Editing an antibody against the C-terminal domain of an AMP-binding enzyme

A glutamate stood out on one strand of the target, a charged residue just ahead of a greasy run of valine and leucines. The target was an AMP-binding enzyme C-terminal domain-containing protein, and the binder was an antibody Fv. All structures and outcomes here were computed, and none was measured.

Target sequence: MTSRKKDLLIINGRNHDPQTVEWAAAEVPGLRKGNVVAFTRPGRTTEEVVIVAELRGGHAATVARQVRGHIQTKLSLPVAEVLLLVPGELPKTSSGKVRRSRTRQHYLEGTLHGGVLQAK

Starting antibody: VH: EVQLVESGGGLVQPGGSLRLSCAASGFTLSDYNMHWVRQAPGKGLEWVASINTLLEETSYADSVKGRFTISADTSKNTAYLQMNSLRAEDTAVYYCARDLRYLGGIIVTTTTLGFEYWGQGTLVTVSS VL: DIQMTQSPSSLSASVGDRVTITCRASQSVYNWLAWYQQKPGKAPKLLIYSATTLQSGVPSRFSGSRSGTDFTLTISSLQPEDFATYYCQQGLYRPLTFGQGTKVEIK

Co-folded model of the target and the binder:
């Protein structure tokens, strides 16, 4: 199944299906399908990819490096930011499906990260 | 309580070098991005450099690229700014600052919410 | 680079006045905007982050708002301790950039 045209990630004139990116990121140990969201933010010359995922295992730094490296290797797609959240923190529908556009909205509003509120 | 204490400022001739230190207490350095911001006498604030202390990824203002190096030593809970090839326009009070955002869930980032804690600054004067 | 243009560069006001300072970004930074207060000889102090969120310990007379690329810091009733220089800062794009500052002076 492919995403609708308006959901495509358009990077340097190339289209990427956000679901393809999300599934590729979920191959990294410590992440799971259905707990990864990919979207873009405006960049200076092109849109930039942001990946937000719930960290289900492993060390955060290792998982984030592996996600960025894996997406670059598999899809030739640079990732500007990898955000790893506590399990259950991604916005989801009542059926448990991740909400990509709401997650992007929270990211741009500066409210998604939880970094201010998640100090040890 | 969170504290940041800068040291290493002083008078130096153009072309010289200084190393600034930012000793952190009350938190673990690797949990936060750290920044250097400078303020020339009577002027506004200018961002200089940042480090993601967990990944050791760095970024610099264009005016200092190739001359300044930000680093962190987590075993000493201290951040550093190595300043080489100093110029008169580098004269400023140098502040270190802790990013507001806890890194436990954010590993690769080019964004900043704001600087929650600042040191009191150390003066660097570059004069012949 | 994202330019942050503050206005006014200075203003005079009396205790009790409502003070409004604006900051315009040269392109959208969404809500990635912080406000700082700085008194002479002191380090800056964070007032507001994410454009509208008040930092812990900051008096409620301070507020922030956003309309597109325009950001406003408002002090609802100026107090003697509020005479200072105020800076905005965008945090979405590198290089991180500050506005040039707004000095609030006693009338």

Numbering is sequential along each chain. Antibody residues are marked VH or VL, and unmarked residues belong to the target. A script chose the edits, and each candidate was compared with the template, the best design up to that point.

With isoleucine in place of VH Leu100 and histidine in place of VL Ser50, predicted affinity held. Isoleucine lay against Val116 as leucine had. In CDR-L2, histidine traded serine's hydrogen bond to the Gly110 backbone for one to the Glu109 backbone and rested on both residues, while VL Asn31 and VL Tyr93 lost contacts. Gains and losses may have cancelled, and the template stayed.

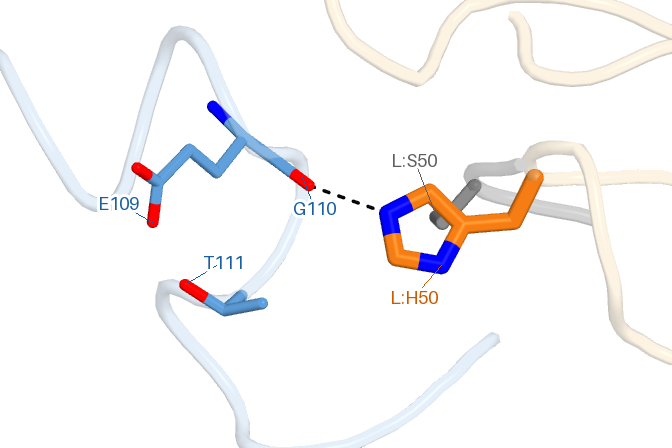
Histidine in place of VL Ser50 near Glu109 and Gly110, with the old side chain gray, the new one orange and the target's residues blue. These views use one predicted model apiece and draw its polar contacts as dashes; the text follows the consensus of the predictions, so the two can differ.

When arginine in place of VH Tyr32 and phenylalanine in place of VL Leu92 were introduced, the modelled complex was far tighter. Neither original residue had engaged the target steadily. Arginine only grazed Gln118 and Ala119, but the CDR-L3 phenylalanine settled against Arg41, Pro42 and Leu108, with a backbone hydrogen bond to Arg41. A flat ring suits such proline and leucine surfaces, though neither edit was tested alone. This became the template.

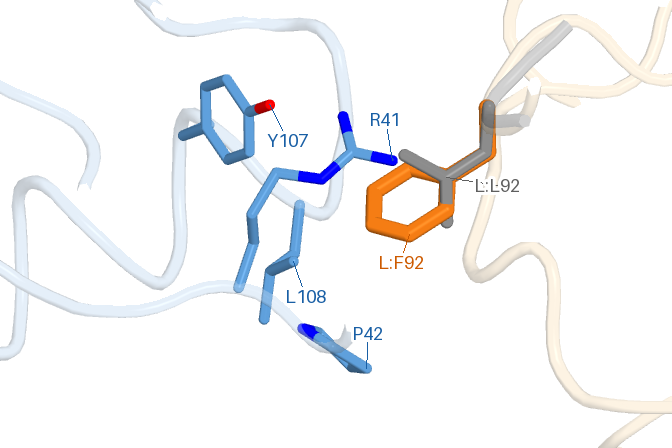
Phenylalanine in place of VL Leu92, beside Arg41, Pro42 and Leu108.

The effect of methionine in place of VH Gly105 and aspartate in place of VL Gln27 was that predicted binding got weaker. In CDR-H3, glycine had only brushed Ala60, whereas methionine lay against Leu85, Val86 and Gly115 and bonded backbone to backbone with Leu84. VL position 27 stayed out of contact. The added contacts did not explain the decline, and both edits were dropped.

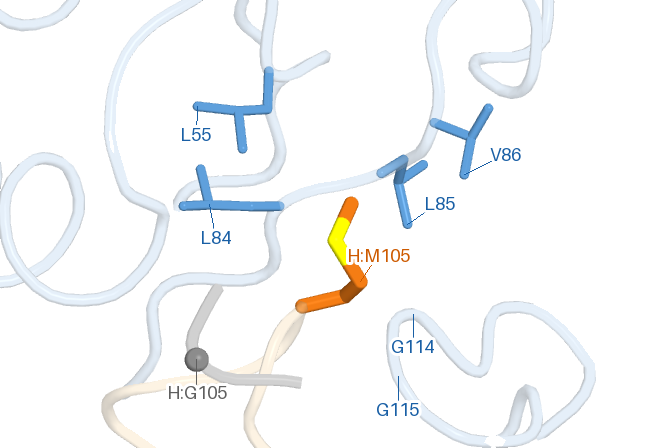
Methionine in place of VH Gly105 near Leu84, Leu85 and Val86, with the old antibody laid onto the new pose.

As a result of serine in place of VL Tyr30 and glutamate in place of VL Ser50, predicted affinity fell sharply. The CDR-L1 tyrosine had covered Pro42 and Leu108, and VL Ser50 had lightly touched Glu109 and Gly110. The candidate could not be placed reliably on the target, so its contacts were unknown. Losing a ring and bringing a negative charge near Glu109 were both plausible causes. The template was kept.

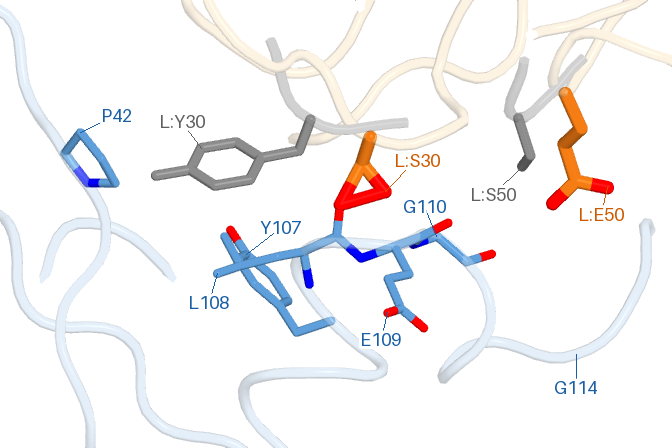
Serine in place of VL Tyr30 and glutamate in place of VL Ser50, with Pro42, Leu108 and Glu109.

When tyrosine in place of VH Gly26, serine in place of VH Leu103 and asparagine in place of VL Gly91 were introduced, the computed complex was tighter. None of these positions made lasting contact before or after, but the antibody settled differently. VH Tyr102 reached His113, VH Ile107 reached the target's Leu55, and VH Gly105 bonded backbone to backbone with Val86, while some other contacts lapsed. The benefit was presumably indirect, and all three edits entered the template.

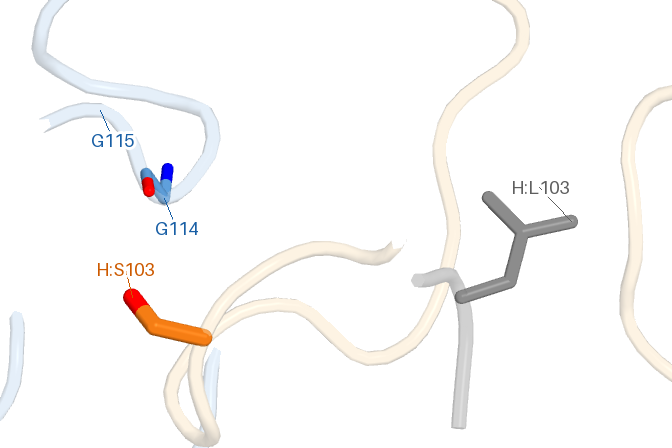
Serine in place of VH Leu103 near Gly114 and Gly115, with the old antibody laid onto the new pose.

The effect of serine in place of VH Glu56, phenylalanine in place of VH Leu113 and lysine in place of VL Tyr30 was that modelled binding got weaker. Serine lost glutamate's faint touch on Arg65, and phenylalanine met Gly110 and His113 just as leucine had. Lysine kept Pro42 but lost Leu108, suggesting that a slender chain covered this patch less well than a ring. The candidate was set aside.

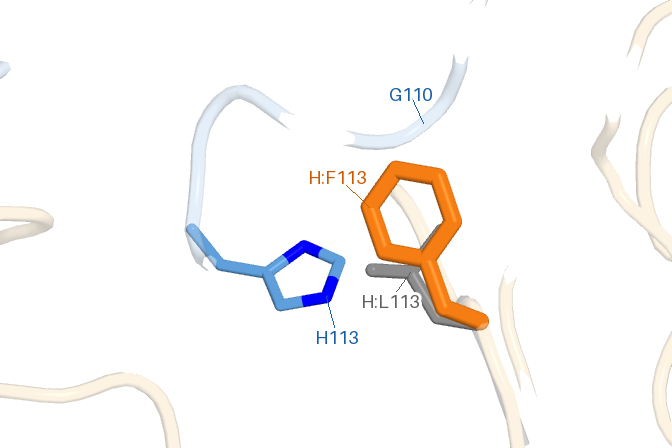
Phenylalanine in place of VH Leu113, beside Gly110 and His113.

With arginine in place of VH Leu54 and glycine in place of VL Ser50, predicted affinity decreased. In CDR-H2, arginine preserved leucine's contact with Ala61 and backbone bond to Arg65, though it put a positive charge near that target arginine. Glycine, having no hydroxyl, gave up the hydrogen bond to the Gly110 backbone, and VH Thr110 lost its backbone bond to Glu81. Neither edit was retained.

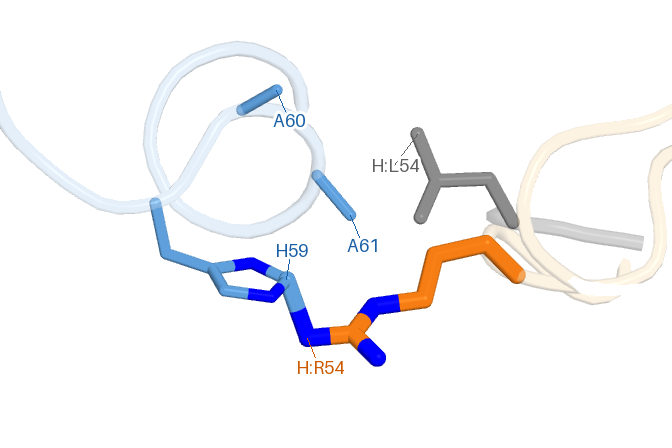
Arginine in place of VH Leu54, near His59, Ala60 and Ala61.

When arginine in place of VH Tyr102, tyrosine in place of VH Thr111 and phenylalanine in place of VL Trp32 were introduced, the modelled complex was weaker. Arginine largely lost tyrosine's contact with His113 and Gly114. The new tyrosine reached Tyr107 and Gly110 but gave up threonine's side-chain bond to Glu81. Phenylalanine, lacking tryptophan's ring NH, stayed in contact but no longer bonded to the backbone of Tyr107 and Leu108. These polar losses may have outweighed the gains, and the template stood.

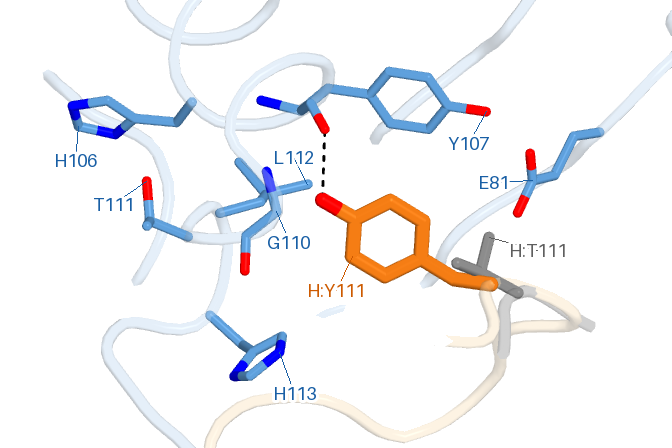
Tyrosine in place of VH Thr111, with Glu81, Tyr107 and Gly110.

The effect of lysine in place of VH Ser103 and serine in place of VH Thr111 was that predicted binding got stronger. Lysine's long chain reached Leu117 and Gln118, where serine had touched nothing steadily. The new VH Ser111 kept threonine's backbone and side-chain bonds to Glu81 and added contact with His113, to which VH Thr109 now also hydrogen-bonded. Either edit could have helped, and both joined the template.

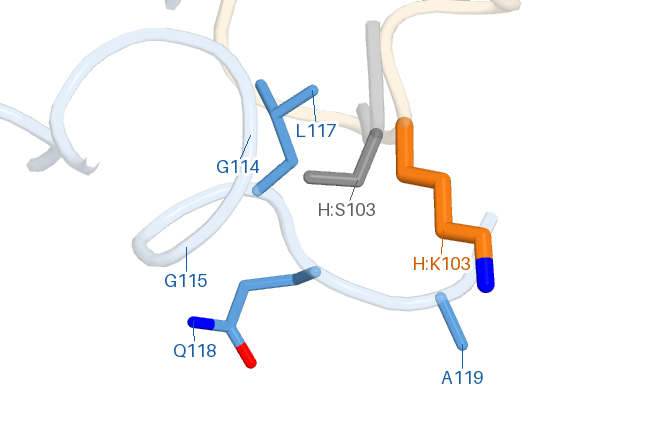
Lysine in place of VH Ser103, beside Leu117 and Gln118.

As a result of serine in place of VH Gly105, threonine in place of VH Ser111 and arginine in place of VL Tyr93, computed affinity decreased. Serine kept the Val86 backbone bond and touched Glu89, while the restored threonine matched its predecessor's contacts. Arginine bonded to the Gly43 backbone but left Pro42 for Arg44, a possibly unfavorable meeting of like charges. VL Ser50 also lost its bond to Gly110. The edits were discarded.

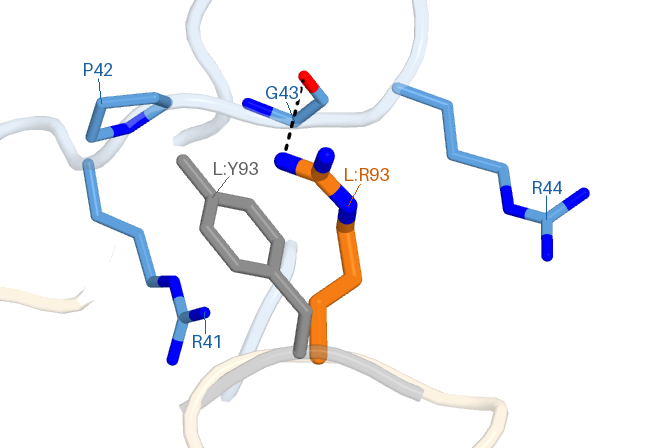
Arginine in place of VL Tyr93, with Pro42, Gly43 and Arg44.

When arginine in place of VH Ile106 and serine in place of VL Phe92 were introduced, the predicted complex was far weaker. Isoleucine had rested on Leu85, whereas arginine only skimmed the target's Leu55, Leu84 and Leu85. Serine lost phenylalanine's whole hold on Arg41, Pro42 and Leu108. Both edits put polar groups where hydrophobic ones had fitted, which probably accounted for the drop. The template was unchanged.

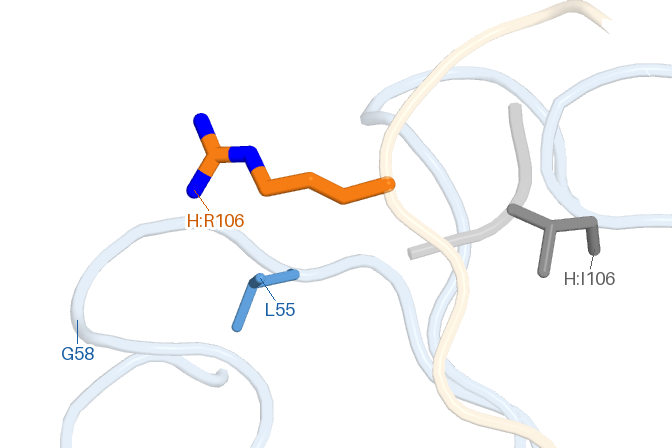
Arginine in place of VH Ile106 near the target's Leu55 and Gly58, with the old antibody laid onto the new pose.

Histidine in place of VH Gly105 and isoleucine in place of VH Val108 left computed binding about the same. Histidine kept the Val86 backbone bond, touched Glu89 and bonded to the backbone of Leu112 and Gly115. Isoleucine held on to Leu84 while exchanging Ala60 for Ala64. The preserved backbone pairing may have mattered more than the additions, and the template remained.

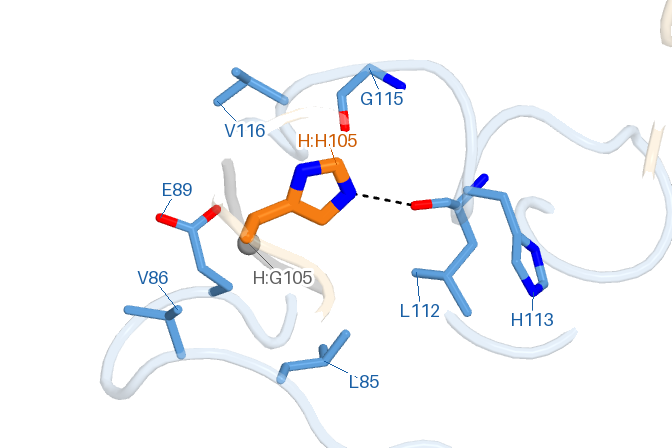
Histidine in place of VH Gly105, with Val86, Glu89, Leu112 and Gly115.

With isoleucine in place of VH Ser111 and proline in place of VH Leu113, predicted affinity decreased greatly. Isoleucine pressed against Glu81, Leu83 and Tyr107 without serine's hydrogen bonds, plausibly leaving the carboxylate short of partners. Proline, which constrains the backbone, lost leucine's contacts with Gly110 and His113, and VH Thr109 also let go of His113. Neither edit went forward.

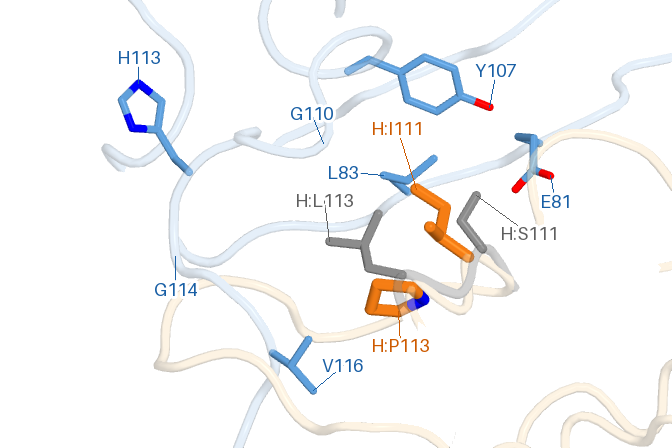
Isoleucine in place of VH Ser111 and proline in place of VH Leu113, with Glu81, Gly110 and His113.

When isoleucine in place of VH Tyr102 and glycine in place of VL Trp32 were introduced, the modelled complex was much weaker. Isoleucine still met His113. Glycine lost tryptophan's contacts with Tyr107, Leu108 and His113, including the hydrogen bonds to the target's backbone, so the missing indole was the likelier cause. The template was kept.

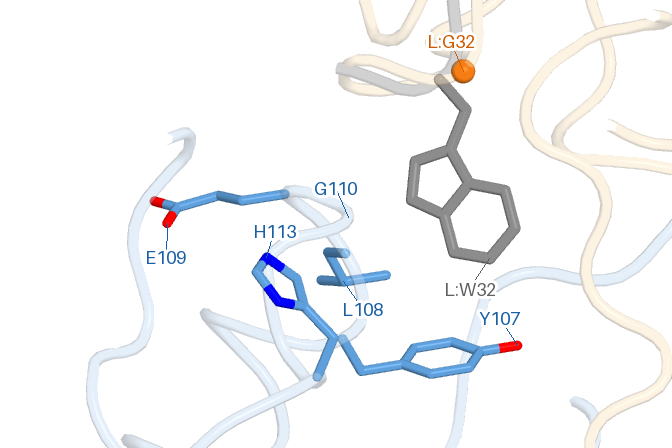
Glycine in place of VL Trp32, near Tyr107, Leu108 and His113.

The effect of asparagine in place of VH Tyr102 and leucine in place of VH Gly104 was little change in predicted binding. Asparagine only brushed His113, VH position 104 stayed clear of the target, and VH Thr109 lost its hold on His113. Those particular contacts therefore seemed dispensable, and the template stayed.

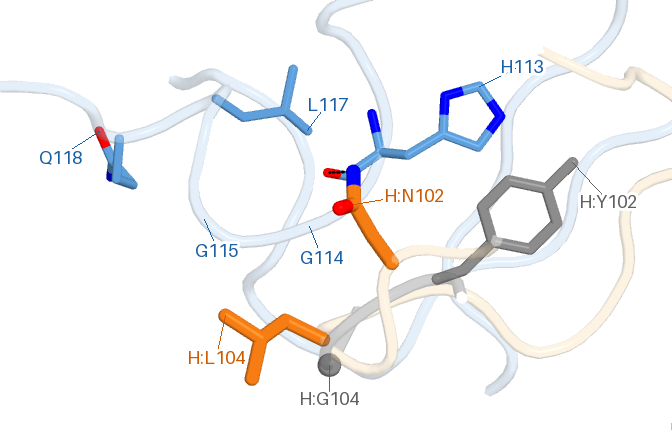
Asparagine in place of VH Tyr102 and leucine in place of VH Gly104, near His113 and Gly114.

As a result of tryptophan in place of VH Leu54, tyrosine in place of VH Ile107 and glutamine in place of VH Thr109, predicted affinity decreased. Tryptophan repeated leucine's contacts. Tyrosine lost isoleucine's backbone bond to Leu84, and glutamine lost threonine's bonds to Glu81 and His113. The antibody moved, and VH Gly105 no longer paired with Val86. The bulkier residues may have pried CDR-H3 from the strand, and the edits were dropped.

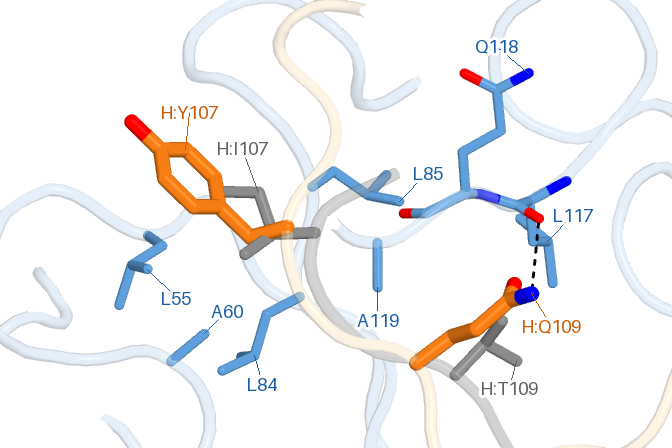
Tyrosine in place of VH Ile107 and glutamine in place of VH Thr109, with the target's Leu55, Leu84 and Leu85.

The best design carried Tyr26, Arg32, Lys103 and Ser111 in VH and Asn91 and Phe92 in VL. It had a confidently modelled interface and was predicted to bind far better than the starting antibody.

Final antibody: VH: EVQLVESGGGLVQPGGSLRLSCAASYFTLSDRNMHWVRQAPGKGLEWVASINTLLEETSYADSVKGRFTISADTSKNTAYLQMNSLRAEDTAVYYCARDLRYKGGIIVTTSTLGFEYWGQGTLVTVSS VL: DIQMTQSPSSLSASVGDRVTITCRASQSVYNWLAWYQQKPGKAPKLLIYSATTLQSGVPSRFSGSRSGTDFTLTISSLQPEDFATYYCQQNFYRPLTFGQGTKVEIK

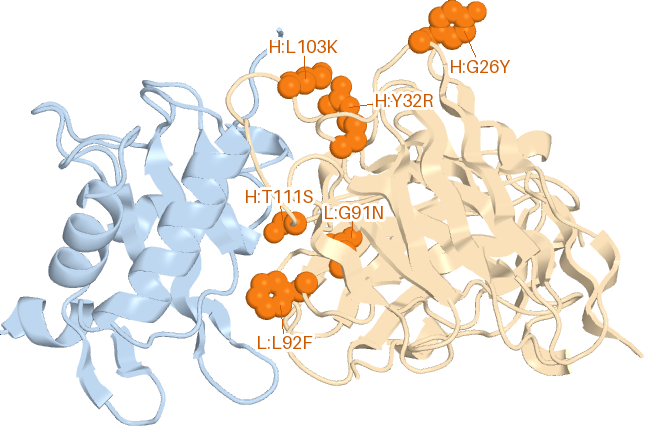
The final complex, with the target pale blue, the antibody pale orange and side chains that differ from the start as orange spheres.

For this target, the predictions favored a CDR-H3 lying along the strand from Glu81 to Val86. That meant backbone pairing through VH Gly105, Ile107 and Val108, aliphatic side chains at VH 106 to 108, and small hydroxyl side chains at VH 109 and 111 to bond with Glu81. Nearby, VH Lys103 reached Leu117 and Gln118, and VH Leu113 covered Gly110 and His113. The predictions also favored aromatic rings at VL 30, 92 and 93 around Pro42, tryptophan at VL 32 against Tyr107 and Leu108, and an uncharged hydrogen-bond donor at VL 50.

Since edits always came in groups, these preferences remained inferences. The predictions argued against shrinking the VL rings, putting arginine against the strand's leucines, or replacing the hydroxyls beside Glu81 with bulkier groups. Extra contacts alone did not reliably improve predicted binding.